Side-chain edits to a nanobody designed against a SPOR domain-containing protein

The starting design is a 113-residue nanobody (VHH) that has no well-defined position on its target in the model. The target is a SPOR domain-containing protein from a Chloroflexota bacterium, and the sequence used may be just one domain of it. Every structure and binding effect described here is a computational prediction, not a measurement.

Target sequence: MCGAFSFYAPYTEINVRRIALMNYQIKIRQTLDSTWDEWFAPLEILPQPDGTTLLSGPFADQTALHSVLNKIRNLNLELLSVTSIEPSGNRNETE

Starting design: QVQLQESGGGLVQAGGSLRLSCAASGNTFSDMYMGWYRQAPGKEREFVAAISTGGGTYYADSVKGRFTISRDNAKNTVYLQMNSLKPEDTAVYYCASLDYGYWGQGTQVTVSS

The two are predicted to dock like this:
């Protein structure tokens, strides 16, 4: 059980300094239809059978991630999770 | 700079209707995602409805089917048509620009039983 929390109930372990050029999936409780595609562009809106919605796509930097989180907050959508979907070591330039 | 001014609030009996307007000053209204929020006494501000630049809409479950958000870009105005009003809808209603973070001063809606 987590201690005192902010209004974003699940705080994911996002390493802000390492989010550049990474794909994320952001899950929200609510169903969003395609009329909101432009609001979340360039992220893909992927409605799910259980009524939730995934927002999926690349993030160029931490400002892009914060912008999406602000958009979620502004619509009072319930953030369920933020998950990296390409954790591969394709950024391992020294090996 | 954008300023938002709400109007159309008032006292109405339960089951009645009211239309709120929000006039935006400034030259970027057609690029704004707009929304309505409300705050009842002693409660946190809550989302009511939003409208995209292209006219797509999203509603809180509590108002779906009763409220309609719309926009008129020629008049730099967003509207909230509220039908089948309930005492639970009593609140100060705020217009907002969702992407720019501008807020109006609010207009009071009171629904008597």
């Amino acid at each position: 059980m987590c201690g005192a929390f902010s209004f974003y109930a699940p705080y994911t372990e996002i390493n802000v300094r390492r989010i550049a050029l990474m794909n994320y999936q952001i899950k929200i409780r609510q169903t969003l239809d395609s009329t909101w595609d432009e609001w979340f562009a360039p992220l893909e809106i992927l409605p799910q059978p259980d009524g939730t919605t995934l927002l999926s796509g690349p993030f160029a930097d931490q400002t892009a991630l914060h912008s999406v989180l602000n958009k979620i907050r502004n619509l009072n959508l319930e953030l369920l999770s933020v998950t990296s979907i390409e954790p591969s070591g394709n950024r391992n330039e020294t090996e | 700079q954008v300023q938002l001014q709400e109007s159309g609030g008032g006292l109405v009996q339960a089951g009645g209707s009211l239309r709120l307007s929000c006039a935006a000053s400034g030259n970027t209204f057609s690029d704004m995602y707009m929304g309505w929020y409300r705050q009842a006494p002693g409660k946190e501000r809550e989302f009511v409805a939003a409208i995209s630049t292209g006219g797509g809409t999203y509603y809180a479950d509590s108002v779906k089917g009763r409220f309609t958000i719309s926009r008129d870009n020629a008049k730099n105005t967003v509207y909230l048509q509220m039908n089948s009003l309930k005492p639970e809808d009593t609140a100060v209603y705020y217009c907002a620009s969702l992407d720019y973070g501008y807020w109006g001063q609010g207009t009071q809606v009171t629904v008597s039983s």

Residues are numbered sequentially along each chain, not by an antibody scheme. All edits are in the binder, and each step starts from the best design so far.

Step 1. The Y58D/L98E variant makes a weaker predicted interaction than the starting design. The edits replace Tyr58 in CDR2 and Leu98 in CDR3 with acidic residues, trading hydrophobic surface for negative charge. Neither design docks reliably, so no contacts can account for the difference. Both edits are dropped.

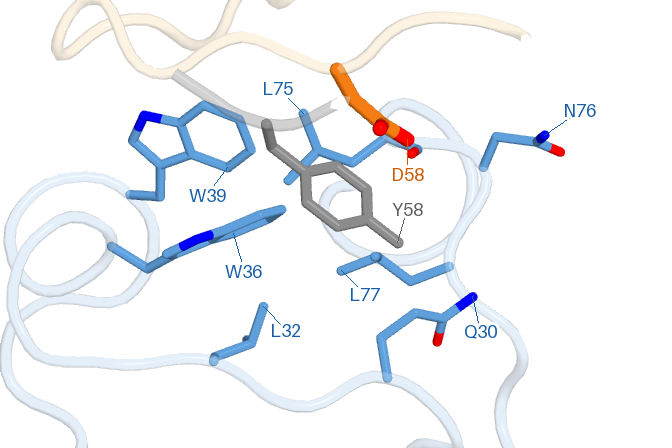
Close-up of Y58D with target Trp36, Leu75 and Leu77, showing the old side chain in gray, the new one in orange and target residues in blue. Only one of the repeated predictions is pictured each time, with dashes for its possible hydrogen bonds; a bond that most other predictions lack is treated as absent in the text.

Step 2. Once A50T/S52G is in the sequence, predicted affinity is lower. In CDR2, position 50 gains a branched, hydroxyl-bearing side chain and position 52 loses its side chain altogether. The placement is again uncertain, leaving the result unexplained, and the starting design stays.

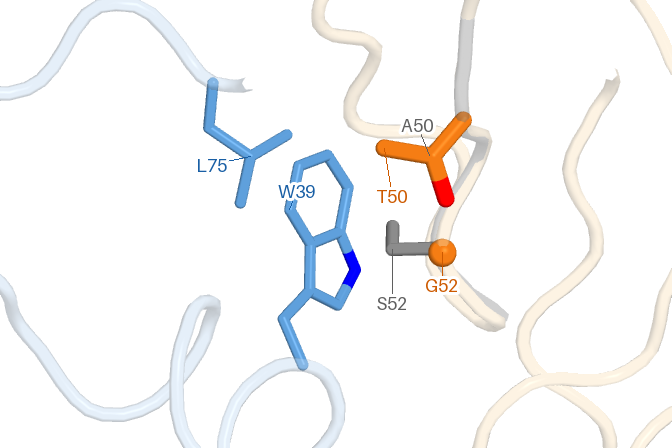
A50T/S52G with target Trp39 and Leu75, the old binder laid onto the new pose.

Step 3. With Y33V/Y58R installed, the nanobody is predicted to be a far superior binder. It now adopts a defined pose. Val33 in CDR1 rests against the target's helical Trp36 and Trp39, while Arg58 lies against target Trp36 and the loop residue Leu77. A compact valine may let the tryptophans approach more closely than tyrosine does, and the aliphatic stem of arginine can cover nonpolar surface. This step alone cannot divide the credit. Both edits are carried forward.

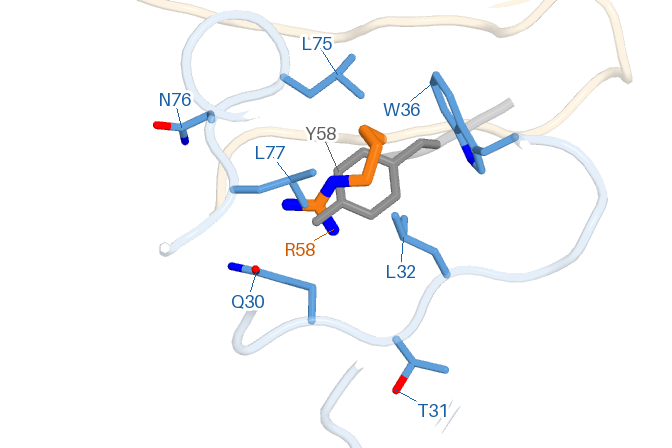
Y58R among target residues including Leu32, Trp36, Leu75 and Leu77.

Step 4. Adding R58Y should make binding weaker. The restored tyrosine keeps the contacts with target Trp36 and Leu77 and also reaches Gln30, and the backbone of binder Leu98 gains a hydrogen bond to target Asn74. These added contacts do not explain the loss, though a rigid ring may fit less comfortably than a flexible chain. The variant differs from the start only by Y33V and still docks, so that edit is enough for a defined pose. Arg58 is retained.

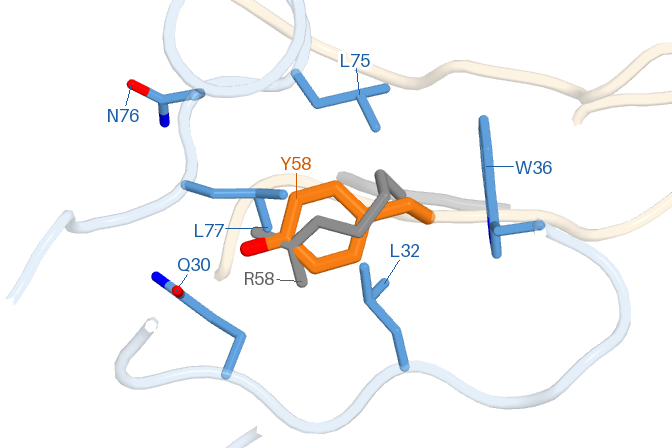
R58Y with target Gln30, Trp36, Leu77 and nearby residues.

Step 5. As long as S52L/G54Y is included, the binder is expected to fall far short of the best design so far. Beforehand, Ser52 hydrogen-bonds to the backbone of target Thr35 and sits against Trp36, while Gly54 only grazes Thr35. Afterwards there is no reliable pose. Leucine cannot make the serine's bond, and either larger side chain could crowd CDR2 against the helix. The pair is discarded.

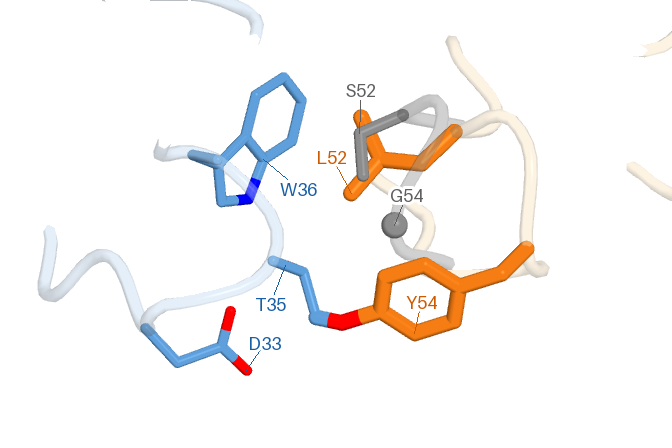
S52L/G54Y beside target Asp33, Thr35 and Trp36.

Step 6. The modelled interaction of the R58L variant gains strength over the best design so far. Leu58 keeps the arginine's partners, target Trp36 and Leu77, and adds Leu32 and Leu75. These side chains form a hydrophobic patch, which a branched aliphatic residue can plausibly fill without bringing a charge into it. Leu58 is carried forward together with Val33.

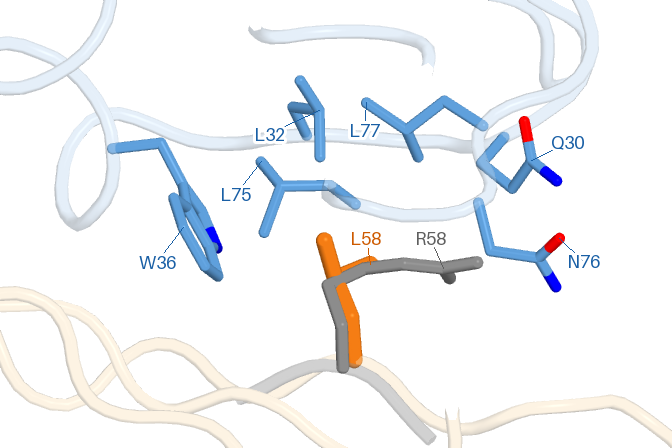
R58L with target Leu32, Trp36, Leu75 and Leu77.

Step 7. Once S52K/G56L is in the sequence, computed affinity is much lower. Both original residues hydrogen-bond to target Thr35, with Gly56 using its own backbone. The variant has no dependable placement. Two long side chains probably cannot be accommodated where the loop runs so close to the target, although their separate effects are unknown. Neither is kept.

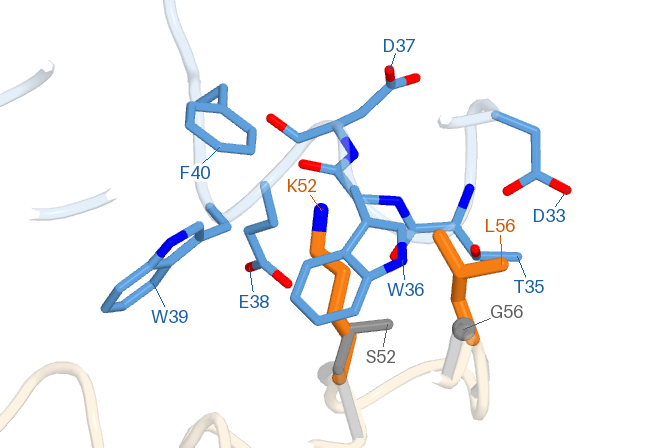
S52K/G56L near target Thr35, Trp36 and Glu38, the variant laid onto the earlier design's pose.

Step 8. With V33F installed, the design is modelled as an inferior binder. Phe33 still meets target Trp36 and Trp39 and extends to Glu38, and binder Ser52 makes new packing and hydrogen-bond contacts with Thr35. However, binder Thr53 loses its hydrogen bond to target Glu38, and binder Leu98 parts from Leu75. The ring appears to shift its neighbors out of place, consistent with the lack of a defined pose when tyrosine occupies this position. Val33 stays.

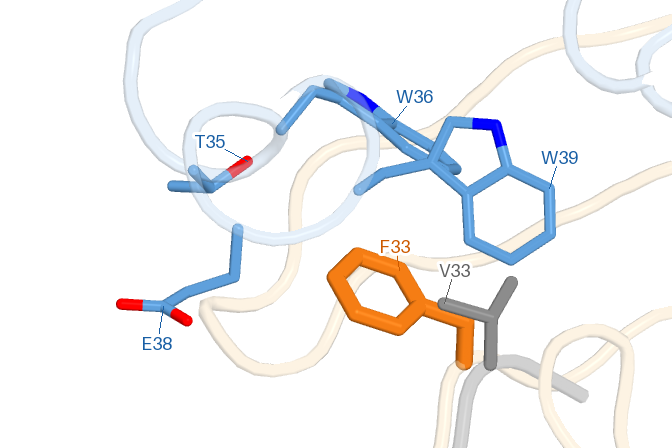
V33F with target Thr35, Trp36, Glu38 and Trp39.

Step 9. Adding L58F should make binding much weaker. Phenylalanine keeps target Leu75 and Leu77 and picks up Gln30, but gives up Leu32 and Trp36. Like tyrosine in step 4, the ring extends toward Gln30, which suggests that an aromatic side chain has the wrong shape for this patch despite being hydrophobic. Leu58 is retained.

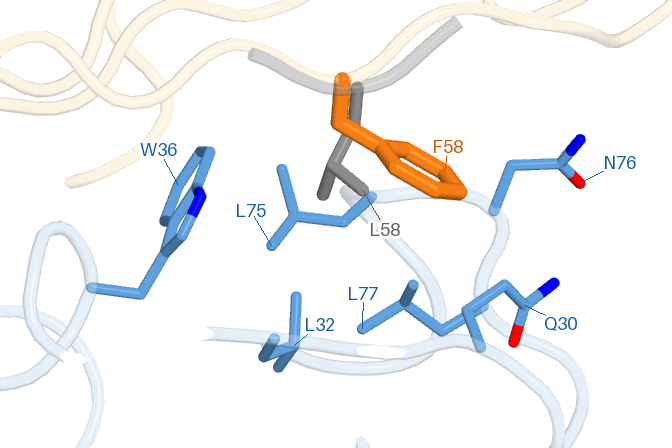
L58F with target Gln30, Leu32, Trp36, Leu75 and Leu77.

Step 10. As long as S52K/G54S is included, the binder is predicted to underperform the best design so far by a wide margin. The hold of Ser52 on target Thr35 and Trp36 and the light touch of Gly54 on Thr35 give way to an unresolved pose. Lys52 is shared with step 7, making it a likely cause, but the loss of glycine's flexibility at position 54 could contribute. Both edits are dropped.

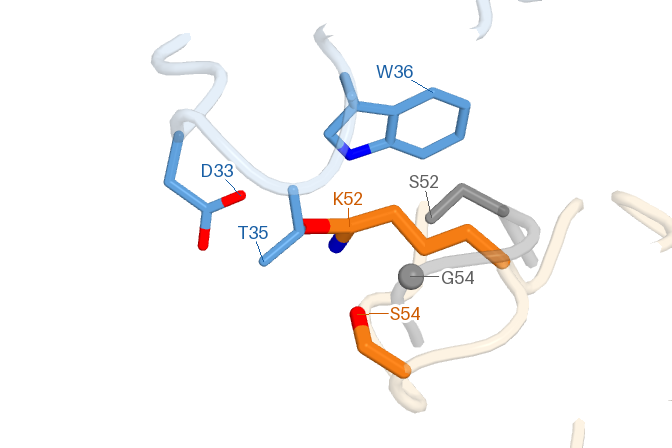
S52K/G54S beside target Asp33, Thr35 and Trp36.

Step 11. The predicted interaction of the I51F/S52I variant loses a great deal of strength. Ile51 makes only marginal contact with target Trp36, whereas Ser52 packs against it and bonds to the Thr35 backbone. With the edits, the binder no longer settles in a defined position. Isoleucine at 52 removes the hydroxyl and adds bulk near the main chain, which may be enough, though the effect of Phe51 is not isolated. The pair is not kept.

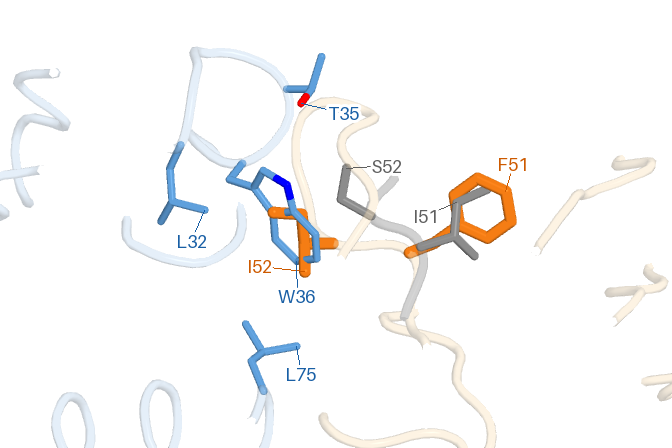
I51F/S52I near target Leu32, Thr35, Trp36 and Leu75, the variant laid onto the earlier design's pose.

Step 12. Once L98I is in the sequence, affinity is expected to be lower. Leu98 in CDR3 contacts target Trp39, Asn74 and Leu75, and isoleucine keeps Trp39 and Asn74 but misses Leu75. The two residues have the same size and similar hydrophobicity, so the likely cause is shape, since isoleucine branches closer to the backbone. Leu98 stays.

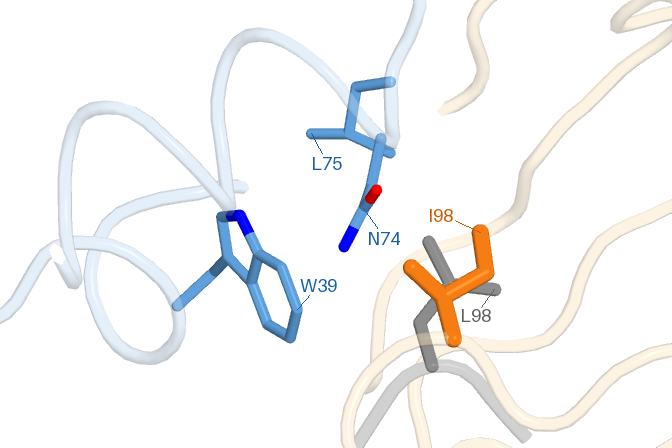
L98I with target Trp39, Asn74 and Leu75.

Step 13. With G56I/L98Q installed, the nanobody is predicted to be a far inferior binder. The backbone hydrogen bond from position 56 to target Thr35 disappears, and Ile56 merely brushes Asp33, Thr35 and Trp36. Gln98 keeps target Trp39 and Asn74 but loses Leu75. Elsewhere, binder Ser52 and Thr53 lose their hydrogen bonds to Thr35 and Glu38, and binder Asp99 comes close to the similarly charged target Glu38. The polar contacts seem to be disturbed as a group, and neither edit can be singled out. Both are discarded.

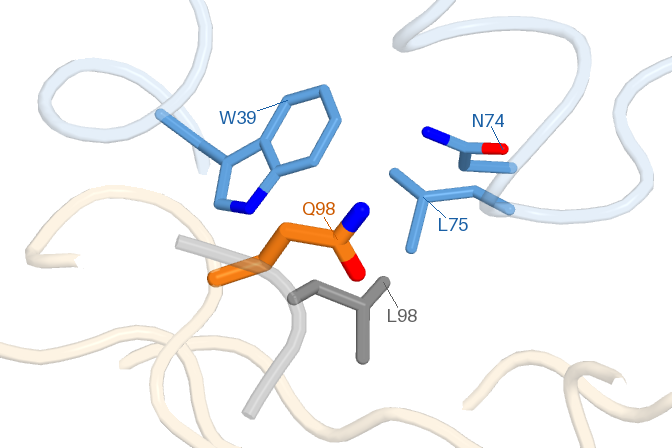
L98Q with target Trp39, Asn74 and Leu75.

Step 14. Adding I51N should make binding about the same. Asparagine, like isoleucine, has only a glancing contact with target Trp36. That a polar residue can replace a hydrophobic one suggests this side chain contributes little to the interface. With no clear gain, Ile51 is retained.

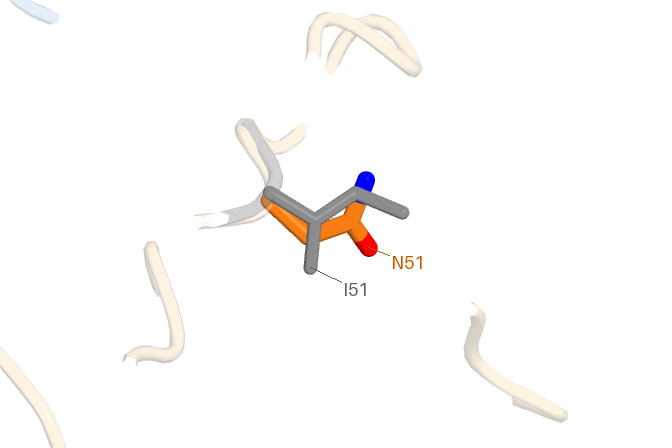
I51N, with no target residue close enough to be drawn.

Step 15. As long as S52L is included, the binder is expected to trail far behind the best design so far. The serine's bond to the target Thr35 backbone and its contact with Trp36 are lost along with any trustworthy pose. This edit alone is therefore sufficient for the kind of loss seen in step 5, and the position appears to need a small hydrogen-bonding residue. Ser52 stays.

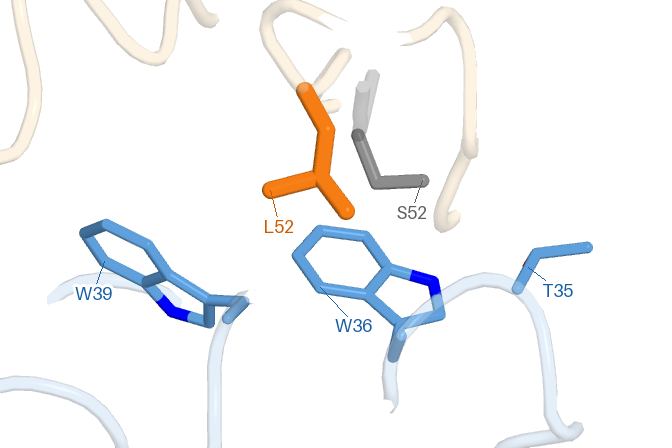
S52L with target Thr35, Trp36 and Trp39.

Step 16. The computed interaction of the V33W/L58N variant is far weaker than that of the best design so far. Val33 on the target tryptophans and Leu58 on the leucine-rich patch are both replaced, and the binder's placement becomes uncertain. Tryptophan is larger than the phenylalanine of step 8, and asparagine is a polar match for a nonpolar surface, so either could be responsible. Neither is kept.

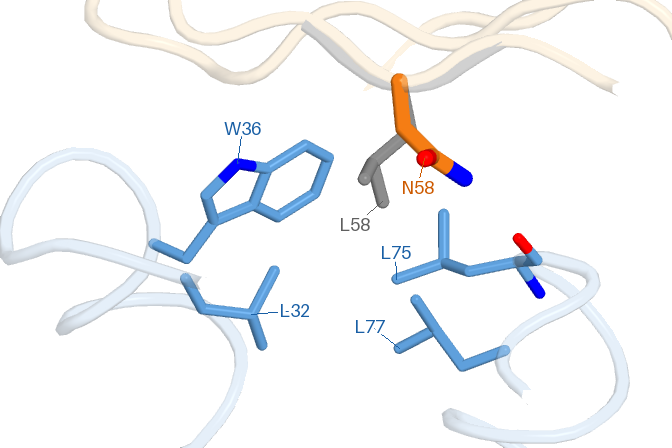
L58N with target Leu32, Trp36, Leu75 and Leu77, the variant laid onto the earlier design's pose.

Step 17. Once S52D is in the sequence, predicted affinity is much lower. Asp52 still lies against target Trp36 but makes no hydrogen bond to the Thr35 backbone, and binder Leu58 loses contact with target Leu77. Being short and polar is apparently not enough. A carboxylate cannot donate a hydrogen bond as a hydroxyl can, and its charge may be costly beside the tryptophan. Ser52 is retained.

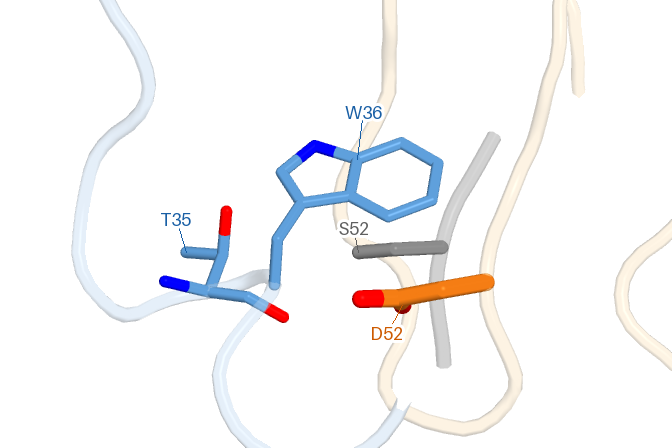
S52D with target Thr35 and Trp36.

Step 18. With G56V installed, the design is modelled as a much poorer binder. Gly56 bonds to target Thr35 through its backbone, whereas the valine variant has no stable predicted placement. Together with the leucine and isoleucine variants, this suggests that a branched side chain here either obstructs the close approach or disfavors the loop conformation that glycine allows. The edit is dropped.

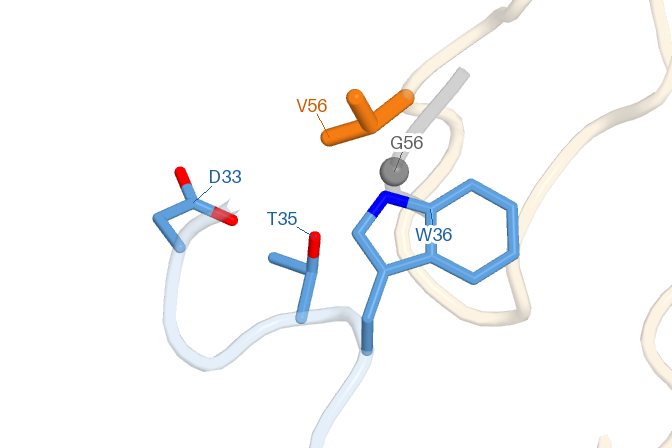
G56V beside target Asp33, Thr35 and Trp36.

The best design overall is that of step 6, which differs from the start by Y33V/Y58L. It is predicted to bind far better than the starting design, although the modelled interface carries only moderate confidence.

Final design: QVQLQESGGGLVQAGGSLRLSCAASGNTFSDMVMGWYRQAPGKEREFVAAISTGGGTLYADSVKGRFTISRDNAKNTVYLQMNSLKPEDTAVYYCASLDYGYWGQGTQVTVSS

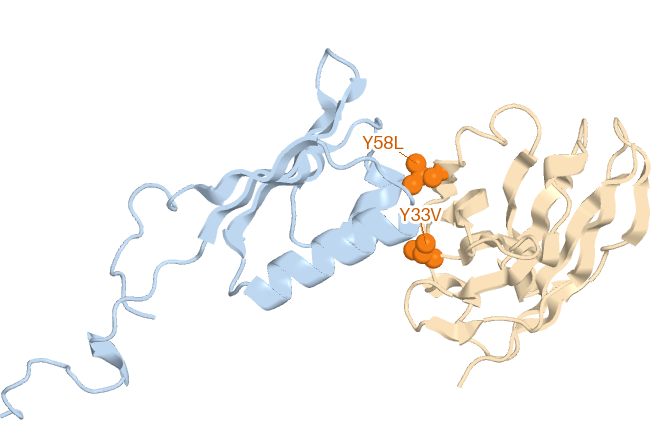
The whole final complex, with the target in pale blue, the binder in pale orange and the side chains that differ from the start as orange spheres.

The predictions favor a binder that covers the target's Trp36, Trp39 and neighboring leucines with well-fitted aliphatic side chains. Valine at binder position 33 lies on the two tryptophans, leucine at 58 fills the patch of Leu32, Trp36, Leu75 and Leu77, and leucine at 98 spans Trp39, Asn74 and Leu75. Binder Asp99 also rests on target Trp39, while in the framework Phe47 meets Leu75 and Asn76 and Tyr37 hydrogen-bonds to the Asn74 backbone, though none of these three is varied.

Along the target helix, the predictions favor small CDR2 residues that preserve hydrogen bonds: Ser52 and Gly56 to Thr35, and Thr53 to Glu38. Position 51 tolerates asparagine, and position 54 is never tested alone. The changes they disfavor are aromatic rings at 33 or 58, bulk or charge at 52, branched side chains at 56, and replacements at 98 that give up contact with target Leu75.